# Tuning a nanobody against a Rhodobacterales phosphatase

The site on this protein-tyrosine phosphatase family protein from Rhodobacterales poses a problem of mixed chemistry. Greasy side chains lie beside charged ones on its helices, and a neighboring strand offers backbone groups for hydrogen bonding. A binder has to cover the nonpolar surface without leaving polar atoms stranded away from both water and a partner.

Target sequence: MQAWGPAIVLSMTTMSELEQFGAGQFGEDLLDAGIAWLHLPVPDFGVPRQLDWSKVRDSVFEHLSAGRRVLVHCKGGCGRSGMIVLRLMIAAGEDPDAALMRLRRARLCAVETLAQLEWARRG

Starting nanobody: QVQLQQSGGGLVQAGGSLRLSCAASGRTSGLINMGWFRQAPGKEREFVGGILFVNDRTTYADSVRGRFTISRDDAKATVYLQMNSLKPEDTAVYYCATLRLGVPGLELSSQNIWGQGTQVTVSS

Predicted starting complex, target first:
Amino acid sequence: MQAWGPAIVLSMTTMSELEQFGAGQFGEDLLDAGIAWLHLPVPDFGVPRQLDWSKVRDSVFEHLSAGRRVLVHCKGGCGRSGMIVLRLMIAAGEDPDAALMRLRRARLCAVETLAQLEWARRG
Amino acid sequence: QVQLQQSGGGLVQAGGSLRLSCAASGRTSGLINMGWFRQAPGKEREFVGGILFVNDRTTYADSVRGRFTISRDDAKATVYLQMNSLKPEDTAVYYCATLRLGVPGLELSSQNIWGQGTQVTVSS
Repeated sequence: MQAWGPAIVLSMTTMSELEQFGAGQFGEDLLDAGIAWLHLPVPDFGVPRQLDWSKVRDSVFEHLSAGRRVLVHCKGGCGRSGMIVLRLMIAAGEDPDAALMRLRRARLCAVETLAQLEWARRG
Repeated sequence: QVQLQQSGGGLVQAGGSLRLSCAASGRTSGLINMGWFRQAPGKEREFVGGILFVNDRTTYADSVRGRFTISRDDAKATVYLQMNSLKPEDTAVYYCATLRLGVPGLELSSQNIWGQGTQVTVSS
């Protein structure tokens, strides 16, 4: 049945970054277009703090199981986005080293700092 | 490079029970879920139920809720469908399917892999 599932957007861009780019309405614009938005602001080069990771993880995999695509978004599309994607790959049971190599073949700059790598490897 | 091998099935009287198995082999890392589907002759394939591997949450179609149960062997890549209180309208070829996580360009997606199918026939 699911020939094309709608996307859900997972964003790590901070509210101040969005405002700097004139995109302070980003979440509202997605909702008006019928696209779900999960906003997880993380400072550039940083890692999430006090995030309920299991809830985010479970939600992403629920959408994927329903045939939806999940777009992972931050300003650069490298460090913050990469660490989230890597952690999800590891949560799906991929070996962490193999997952990082596979991810970097798709996006060379994925995961920019050691702290981001360590956060993602927690799975 | 992932194969799903199904087993179980067969002929059973109405009110009876069967247990289907779906075993994944090959490169099984990156599998998200296991879903069960069925197709009766001349009908569209329909969803029966599924289990999400990250948290073992199960979901079921309304037509089987309360009669069918999905479970998983944690030590193996094997998922079971326990079918109780079977009715003639449950007669179908049953398929398991799994989704493999894909990551094209920081977009997360999934690719279907299907088992070979097994016949379940419920006589009145």

All structures here were predicted, and the outcomes were computed from them rather than measured. Numbering runs sequentially along each chain and follows no antibody scheme.

In the starting model, the nanobody's CDR1 and CDR2 loops met the target helix that carries Phe61 and Ser65. CDR3 reached the target's Met89 and ran alongside its strand from Arg69 to Val72. Each variant was made from the current lead, initially this starting design, and compared with it.

## Q111E

Q111E was predicted to be neutral. Neither glutamine nor glutamate at this CDR3 position kept a steady contact with the target, so the added negative charge had no obvious partner to attract or repel. The starting design remained the lead.

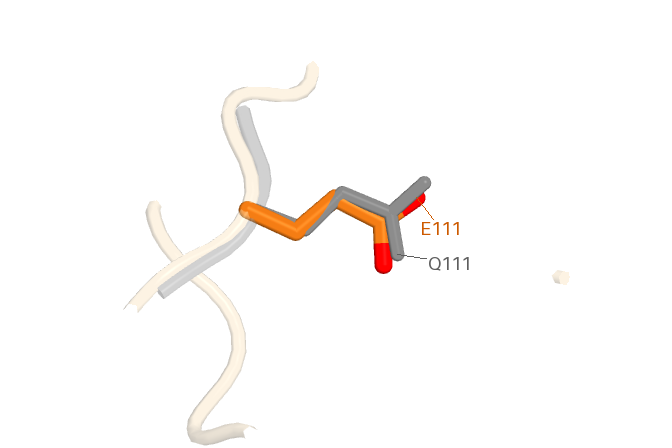
The Q111E site, with no target residue near enough to draw; close-ups show the old side chain in gray, the new one in orange and target residues in blue. Each close-up shows one of several predicted models, with close polar atoms joined by dashes; a bond that most other predictions lack is treated as absent in the text.

## V103T

V103T ranked about level with the current lead and was not kept. The CDR3 valine had rested against the target's Met89, whereas threonine, similar in shape but bearing a hydroxyl, only grazed the target's Arg102. That particular methionine contact therefore seemed dispensable.

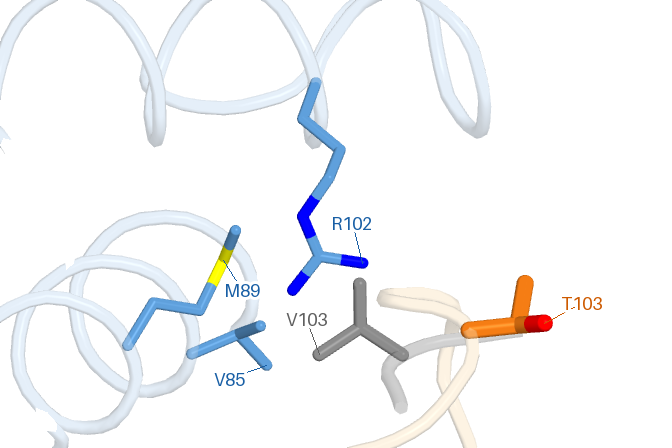
V103T with target residues Val85, Met89 and Arg102.

## S29I + L106F

The pair S29I + L106F was predicted to impair binding severely and was dropped. Ser29 in CDR1 had only brushed the target's Ala92, Gly93 and Glu94. Leu106 in CDR3 had shared a backbone hydrogen bond with the target's Val72 while touching its Gly77, Val85 and Arg107. The variant could not be placed reliably on the target. A rigid phenyl ring may have been too bulky there, although the isoleucine could also have been responsible.

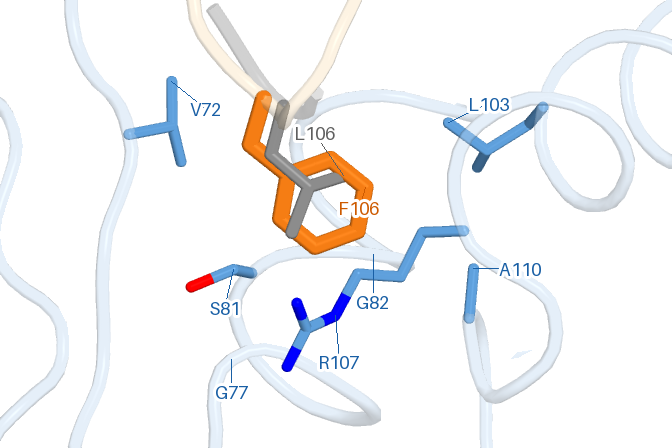
L106F among target residues including Val72, Gly77, Ser81 and Arg107.

## V54Q

V54Q ranked far lower, leaving the lead unchanged. Val54 in CDR2 had lain against the target's Arg57 and Phe61, and with glutamine no dependable binding arrangement emerged. A compact hydrocarbon suits an aromatic ring and the aliphatic stem of an arginine, whereas a longer, polar side chain probably covered them poorly.

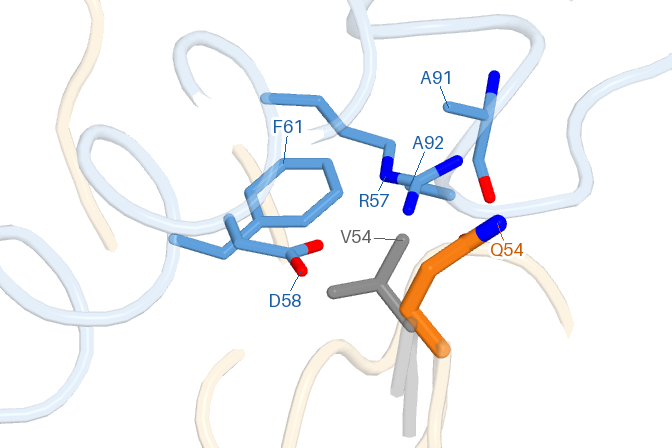
V54Q beside the target's Arg57, Asp58 and Phe61.

## G30S + P104I + E107L

Together, G30S + P104I + E107L were computed to be strongly unfavorable and were discarded. Gly30 in CDR1 had formed a backbone hydrogen bond with the target's Ala92. In CDR3, Glu107 had lain across the target's Arg69 and Leu71, forming a salt bridge with the arginine, while Pro104 had no steady contact. The new complex was too uncertain to interpret, and this variant alone could not separate the effects of lost glycine flexibility, proline rigidity and charge.

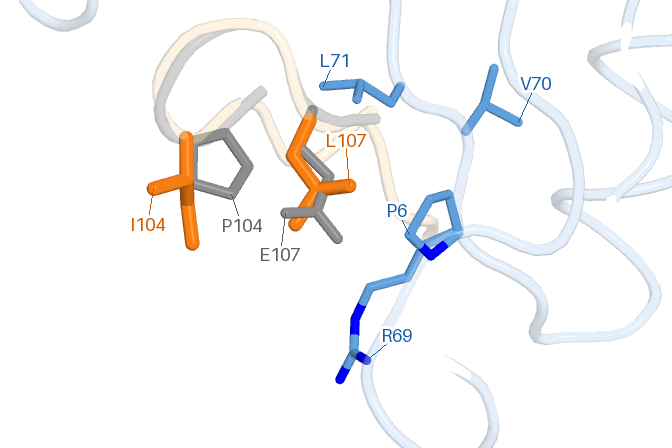
E107L and P104I, with the target's Pro6, Arg69, Val70 and Leu71.

## G30S + N33S + L52I

The combination G30S + N33S + L52I was predicted to be neutral. In CDR1, Ser30 hydrogen-bonded to the target's Glu94 in place of the glycine's bond to Ala92, and Ser33 preserved the asparagine's hydrogen bond to the target's Ser65. In CDR2, Ile52 extended the leucine's contact with the target's Phe61 to Glu62 and Ser65. These conservative exchanges brought no net gain, so the lead stayed as it was.

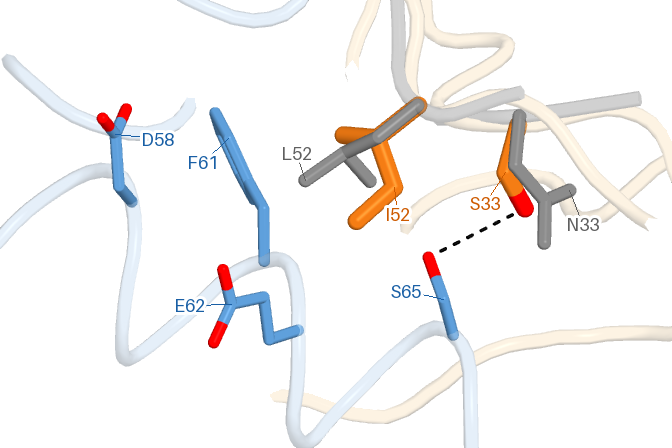
L52I and N33S facing the target's Asp58, Phe61, Glu62 and Ser65.

## S110R

S110R was predicted to bind more weakly and was set aside. Ser110 in CDR3 had hydrogen-bonded to the backbone of the target's Leu64, but arginine lay against the target's Gly67 instead. The binder's Leu101 gained a contact with the target's Leu88, apparently too little to compensate. A short hydroxyl side chain seemed better placed to reach that backbone than a long, charged one.

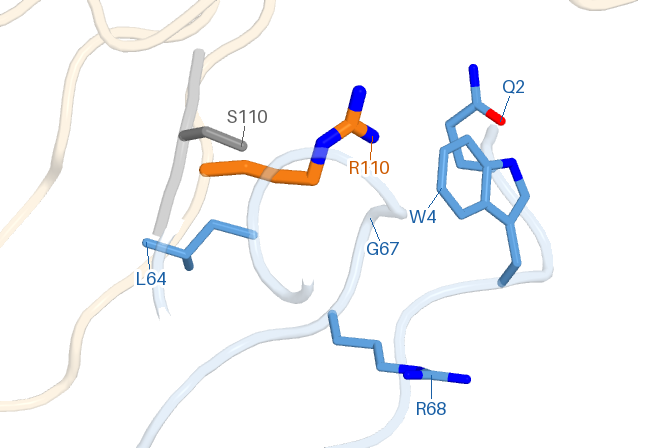
S110R near target residues including Trp4, Leu64, Gly67 and Arg68.

## R57F + L101F + L106A

R57F + L101F + L106A ranked far below the current lead, with no trustworthy model of the complex, and went no further. The binder's Arg57 in CDR2 had formed a salt bridge with the target's Glu62, which phenylalanine cannot do. In CDR3, Leu101 had touched the target's Met89, and alanine at 106 removed most of the side chain that had reached the target's Val85 and Arg107. Any of these changes could have contributed.

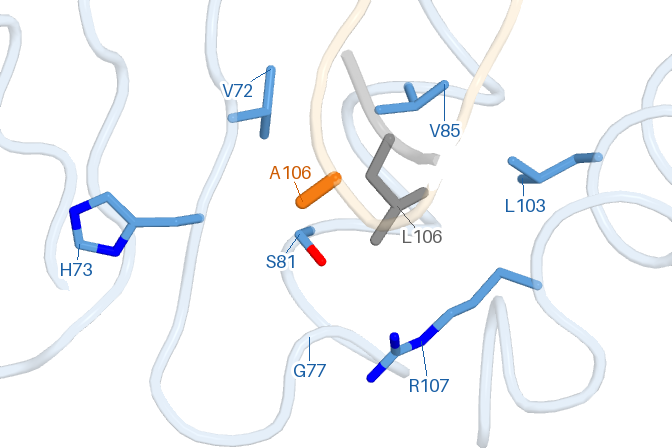
L106A with target residues including Val72, Gly77, Val85 and Arg107.

## N55L

N55L was predicted to be highly deleterious and was not adopted. Asn55 in CDR2 had hydrogen-bonded to the target's Asp58, and the leucine variant found no convincing position on the target. Leucine is close to asparagine in size but has no side-chain donor, so it probably left the carboxylate facing hydrocarbon instead of a polar partner.

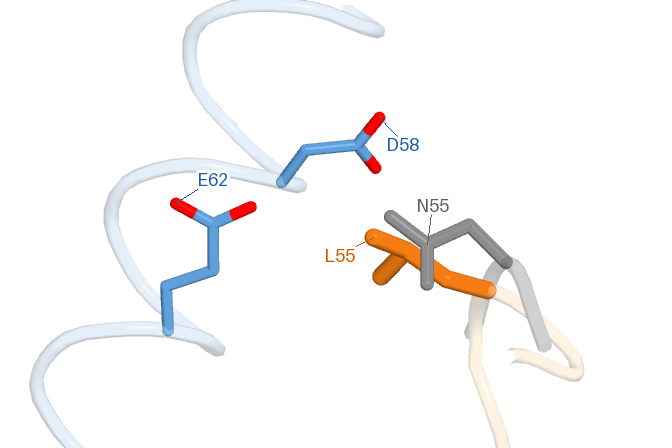
N55L next to the target's Asp58 and Glu62.

## G30S + L52I + E107L

G30S + L52I + E107L ranked higher and became the current lead. Ser30 again bonded to the target's Glu94, and Ile52 shifted from its Phe61 to Glu62 and Ser65. Leu107 gave up the salt bridge but still covered the target's Arg69 and Leu71, whose hydrocarbon portions suit a leucine. The binder's Asn33, Val54 and Leu108 also gained packing against the target's Ser65, Ala91 and Val85, respectively.

The first two changes had been neutral alongside N33S, which hinted that E107L helped, though it was never tested alone. The comparison also cast suspicion on P104I in the earlier variant containing G30S and E107L.

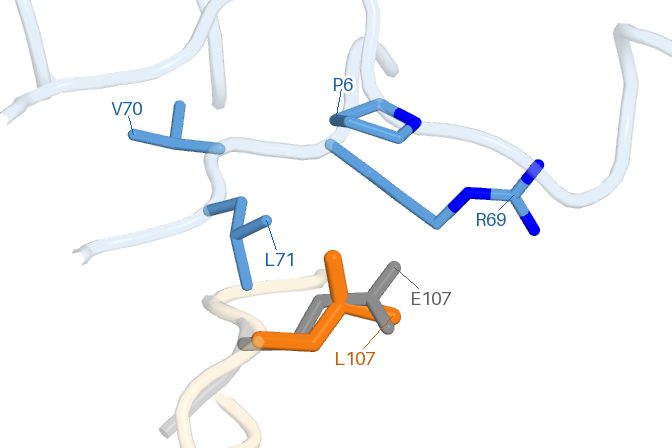
E107L against the target's Pro6, Arg69, Val70 and Leu71.

## S109H

S109H was computed to be strongly unfavorable, so the lead kept its serine. Both side chains at this CDR3 position touched the target's Arg69, while the binder's neighboring Leu108 lost contact with the target's Leu64. The larger ring may have nudged the loop in this background, but the contacts did not explain so large a drop.

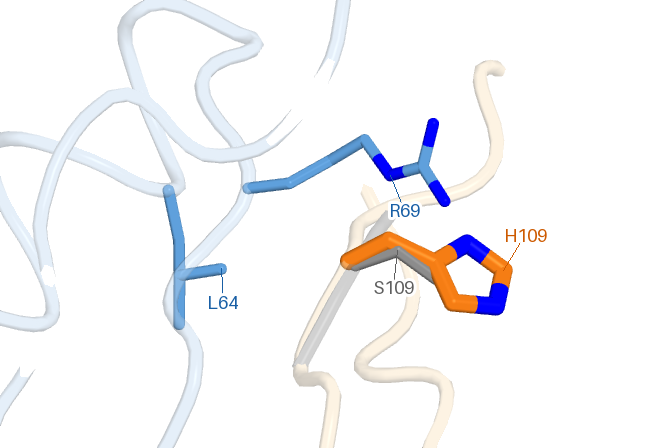
S109H with the target's Leu64 and Arg69.

## L101R + L108R

L101R + L108R was predicted to bind far more weakly and was rejected. In CDR3, Leu101 had touched the target's Met89, and Leu108 had nestled among its Leu64, Val70, Val72 and Val85, with a backbone hydrogen bond to Val70. No reliable complex was obtained with the arginines. Burying charge in such nonpolar surroundings is usually costly, although neither change was isolated.

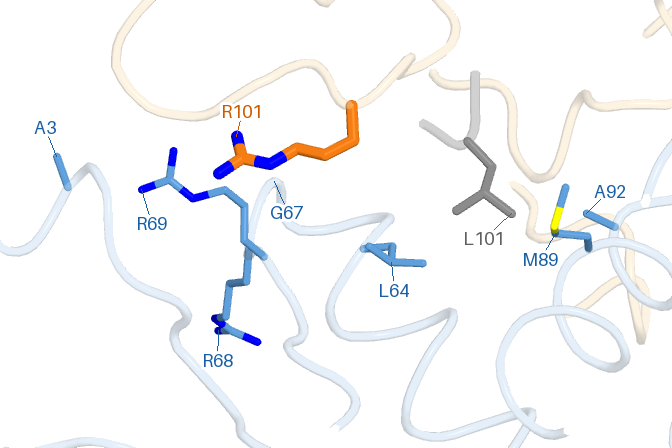
L101R, with the variant laid onto the earlier design's pose, and target residues including Leu64, Arg69, Met89 and Ala92.

## L99R

L99R was predicted to improve binding and was carried forward as the new lead. Leucine at this CDR3 position had simply touched the target's Ser65. Arginine kept that contact and added a hydrogen bond to the serine's backbone, a plausible source of the gain, since backbone carbonyls near a helix end often have room for another donor. The binder's Asn33 also redirected its hydrogen bond to that backbone. Its Leu106 gained contact with the target's Arg107, while its Leu108 drew away from the target's Leu64.

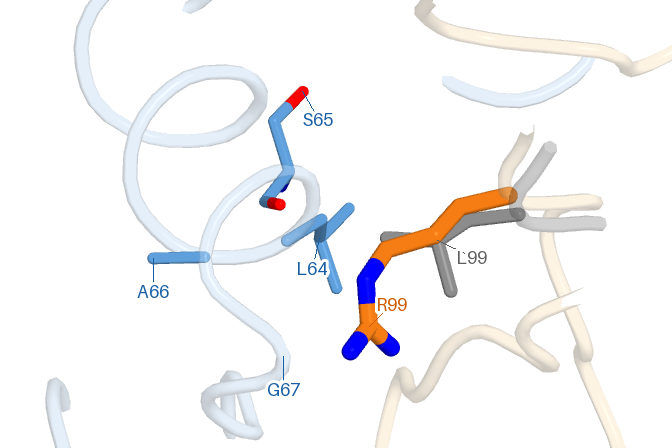
L99R beside the target's Leu64, Ser65, Ala66 and Gly67.

## R99L + P104V

R99L + P104V ranked much lower and was not retained. The nanobody shifted on the target: Leu99 met the target's Phe61 instead of bonding to Ser65, and Val104 lacked even the proline's faint contact with the target's Ala106. The binder's Ser30 lost its bond to the target's Glu94, and its Ile32 left Phe61 and Leu64. New interactions, including a salt bridge from framework Glu44 to the target's Arg68, did not make up for this.

Reverting position 99 merely restored the previous lead's residue, so the shift pointed to P104V. Proline probably helped by holding CDR3 in shape.

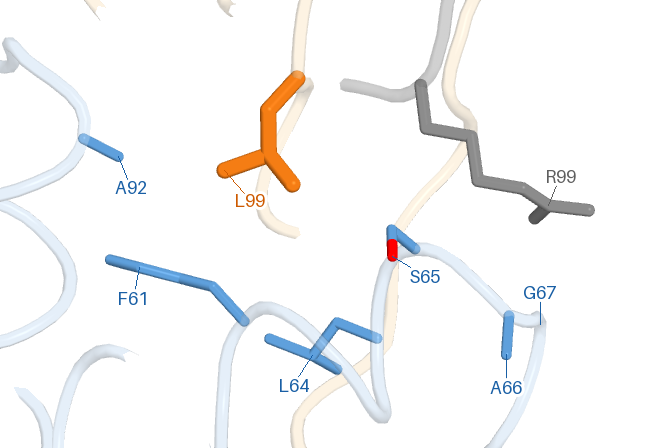
R99L with target residues including Phe61, Leu64, Ser65 and Ala92.

## L108F

L108F was predicted to be deleterious, and the lead was unchanged. Phenylalanine kept the leucine's backbone bond to the target's Val70 and its contacts with Val70, Val72 and Val85, while also reaching Leu64, Leu88 and Met89. Nearby, the binder's Pro104 moved against the target's Met89, Arg102 and Leu103, and its Val103 lost Met89. The ring may have won its broader contact at the price of a less comfortable loop conformation.

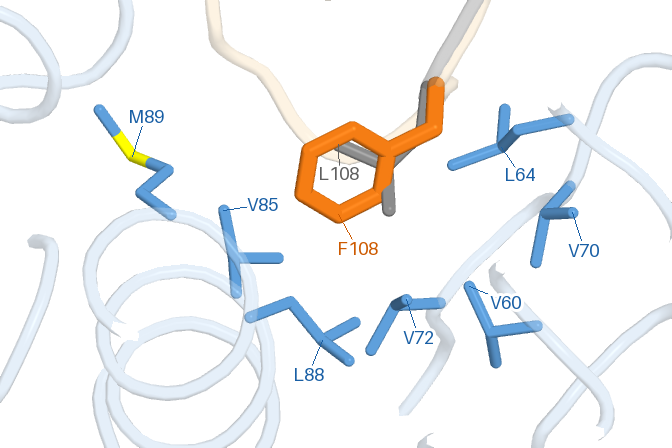
L108F among target residues including Leu64, Val70, Val72, Val85, Leu88 and Met89.

## R99H + G105P + L106I

The CDR3 changes R99H + G105P + L106I were predicted to impair binding greatly and were dropped. The complex could not be modelled with confidence. Histidine may have been too short to reproduce Arg99's bond to the target's Ser65. Gly105 had only skimmed the target's Val85, Leu103 and Ala106, but proline there, followed by a β-branched isoleucine, could have distorted the backbone where Leu106 had bonded to the target's Val72. The individual effects remained unresolved.

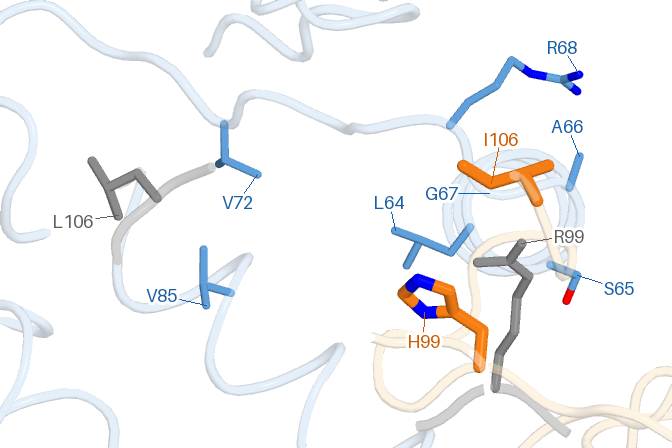
L106I and R99H, with the variant laid onto the earlier design's pose, and target residues including Leu64, Ser65, Val72 and Val85.

## N33S + S109H

N33S + S109H was computed to be favorable and took over as the lead. Ser33 hydrogen-bonded to the target's Ser65, replacing the asparagine's bond to that residue's backbone. His109 settled against the target's Arg69, which the serine had only grazed in the preceding lead, and the binder's Leu107 gained contact with the target's Pro6.

S109H alone had ranked far lower, and N33S had belonged to a neutral combination. Their benefit here apparently depended on each other or on the newly present Arg99, though the contacts did not show how.

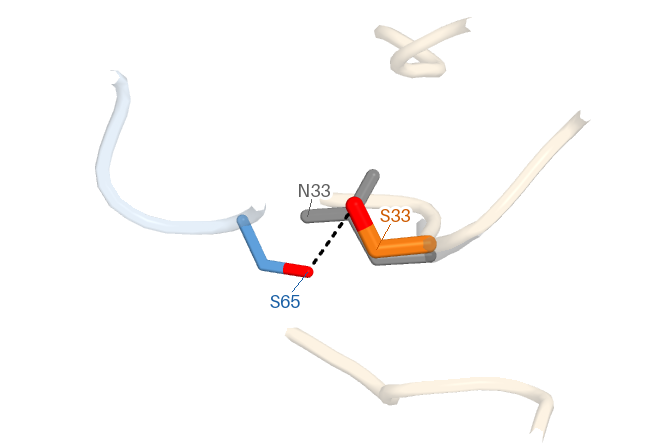
N33S beside the target's Ser65.

## L107Q + L108Y

L107Q + L108Y ranked far lower, gave no credible binding arrangement and was not kept. In CDR3, Leu107 had covered the target's Pro6, Arg69 and Leu71, while Leu108 had touched its Val72 and Val85 and bonded to the Val70 backbone. Both changes put polar groups on largely nonpolar surfaces, and tyrosine added bulk where phenylalanine had already been unfavorable. Either or both could have caused the drop.

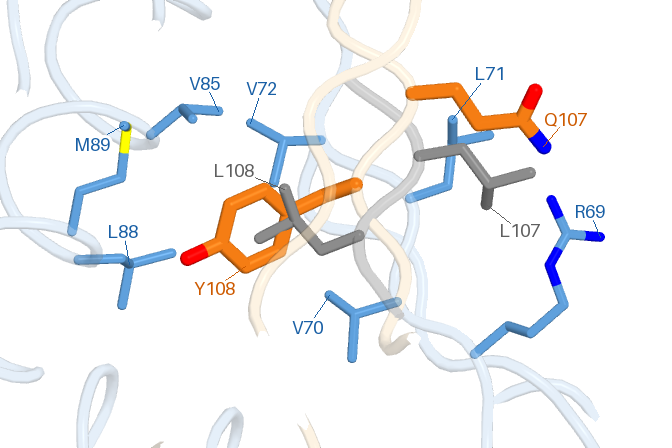
L108Y and L107Q with target residues including Arg69, Leu71, Val72 and Val85.

## What this target wants from a binder

The best design overall carried G30S + N33S + L52I + L99R + E107L + S109H. It ranked far higher than the starting nanobody, and its interface was predicted with confidence.

Final nanobody: QVQLQQSGGGLVQAGGSLRLSCAASGRTSSLISMGWFRQAPGKEREFVGGIIFVNDRTTYADSVRGRFTISRDDAKATVYLQMNSLKPEDTAVYYCATRRLGVPGLLLHSQNIWGQGTQVTVSS

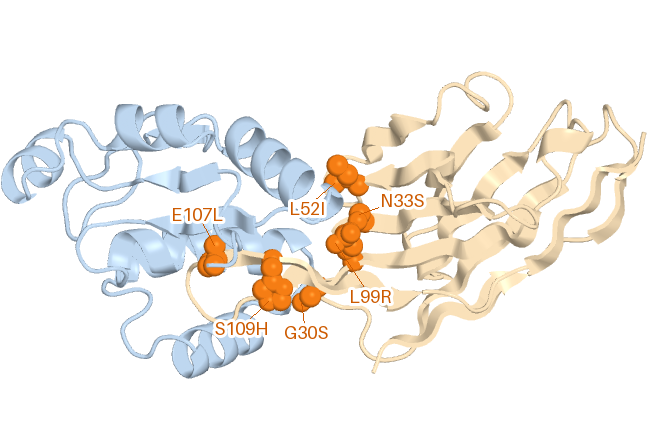
The whole final complex, with the target in pale blue, the binder in pale orange and side chains that differ from the start as orange spheres.

The predictions favored a CDR3 that paired with the target's strand, through backbone bonds from Leu106 to Val72 and from Leu108 to Val70. Leucine suited both positions and also 107, where the starting salt bridge proved dispensable. The binder's Leu101 and Val103 covered the target's Met89, with threonine tolerated at 103.

Along the target's Phe61 helix, the models favored compact hydrophobic side chains at binder positions 32, 52 and 54, flanked by polar partners. The binder's Asn55 met Asp58, its Arg57 met Glu62, its Ser33 and Arg99 met Ser65, and its Ser110 reached the Leu64 backbone. Its Ser30 added a bond to the target's Glu94. Single changes gave the clearest support for valine at 54, asparagine at 55, arginine at 99, leucine at 108 and serine at 110.

The predictions argued against glutamine at 54, leucine at 55, arginine at 110 and an aromatic ring at 108. Less directly, they discouraged replacing Pro104 or Leu106, or putting charge on the hydrophobic face of CDR3. Histidine at 109 was favored only in the company of Ser33 and Arg99, so these residues are best carried together.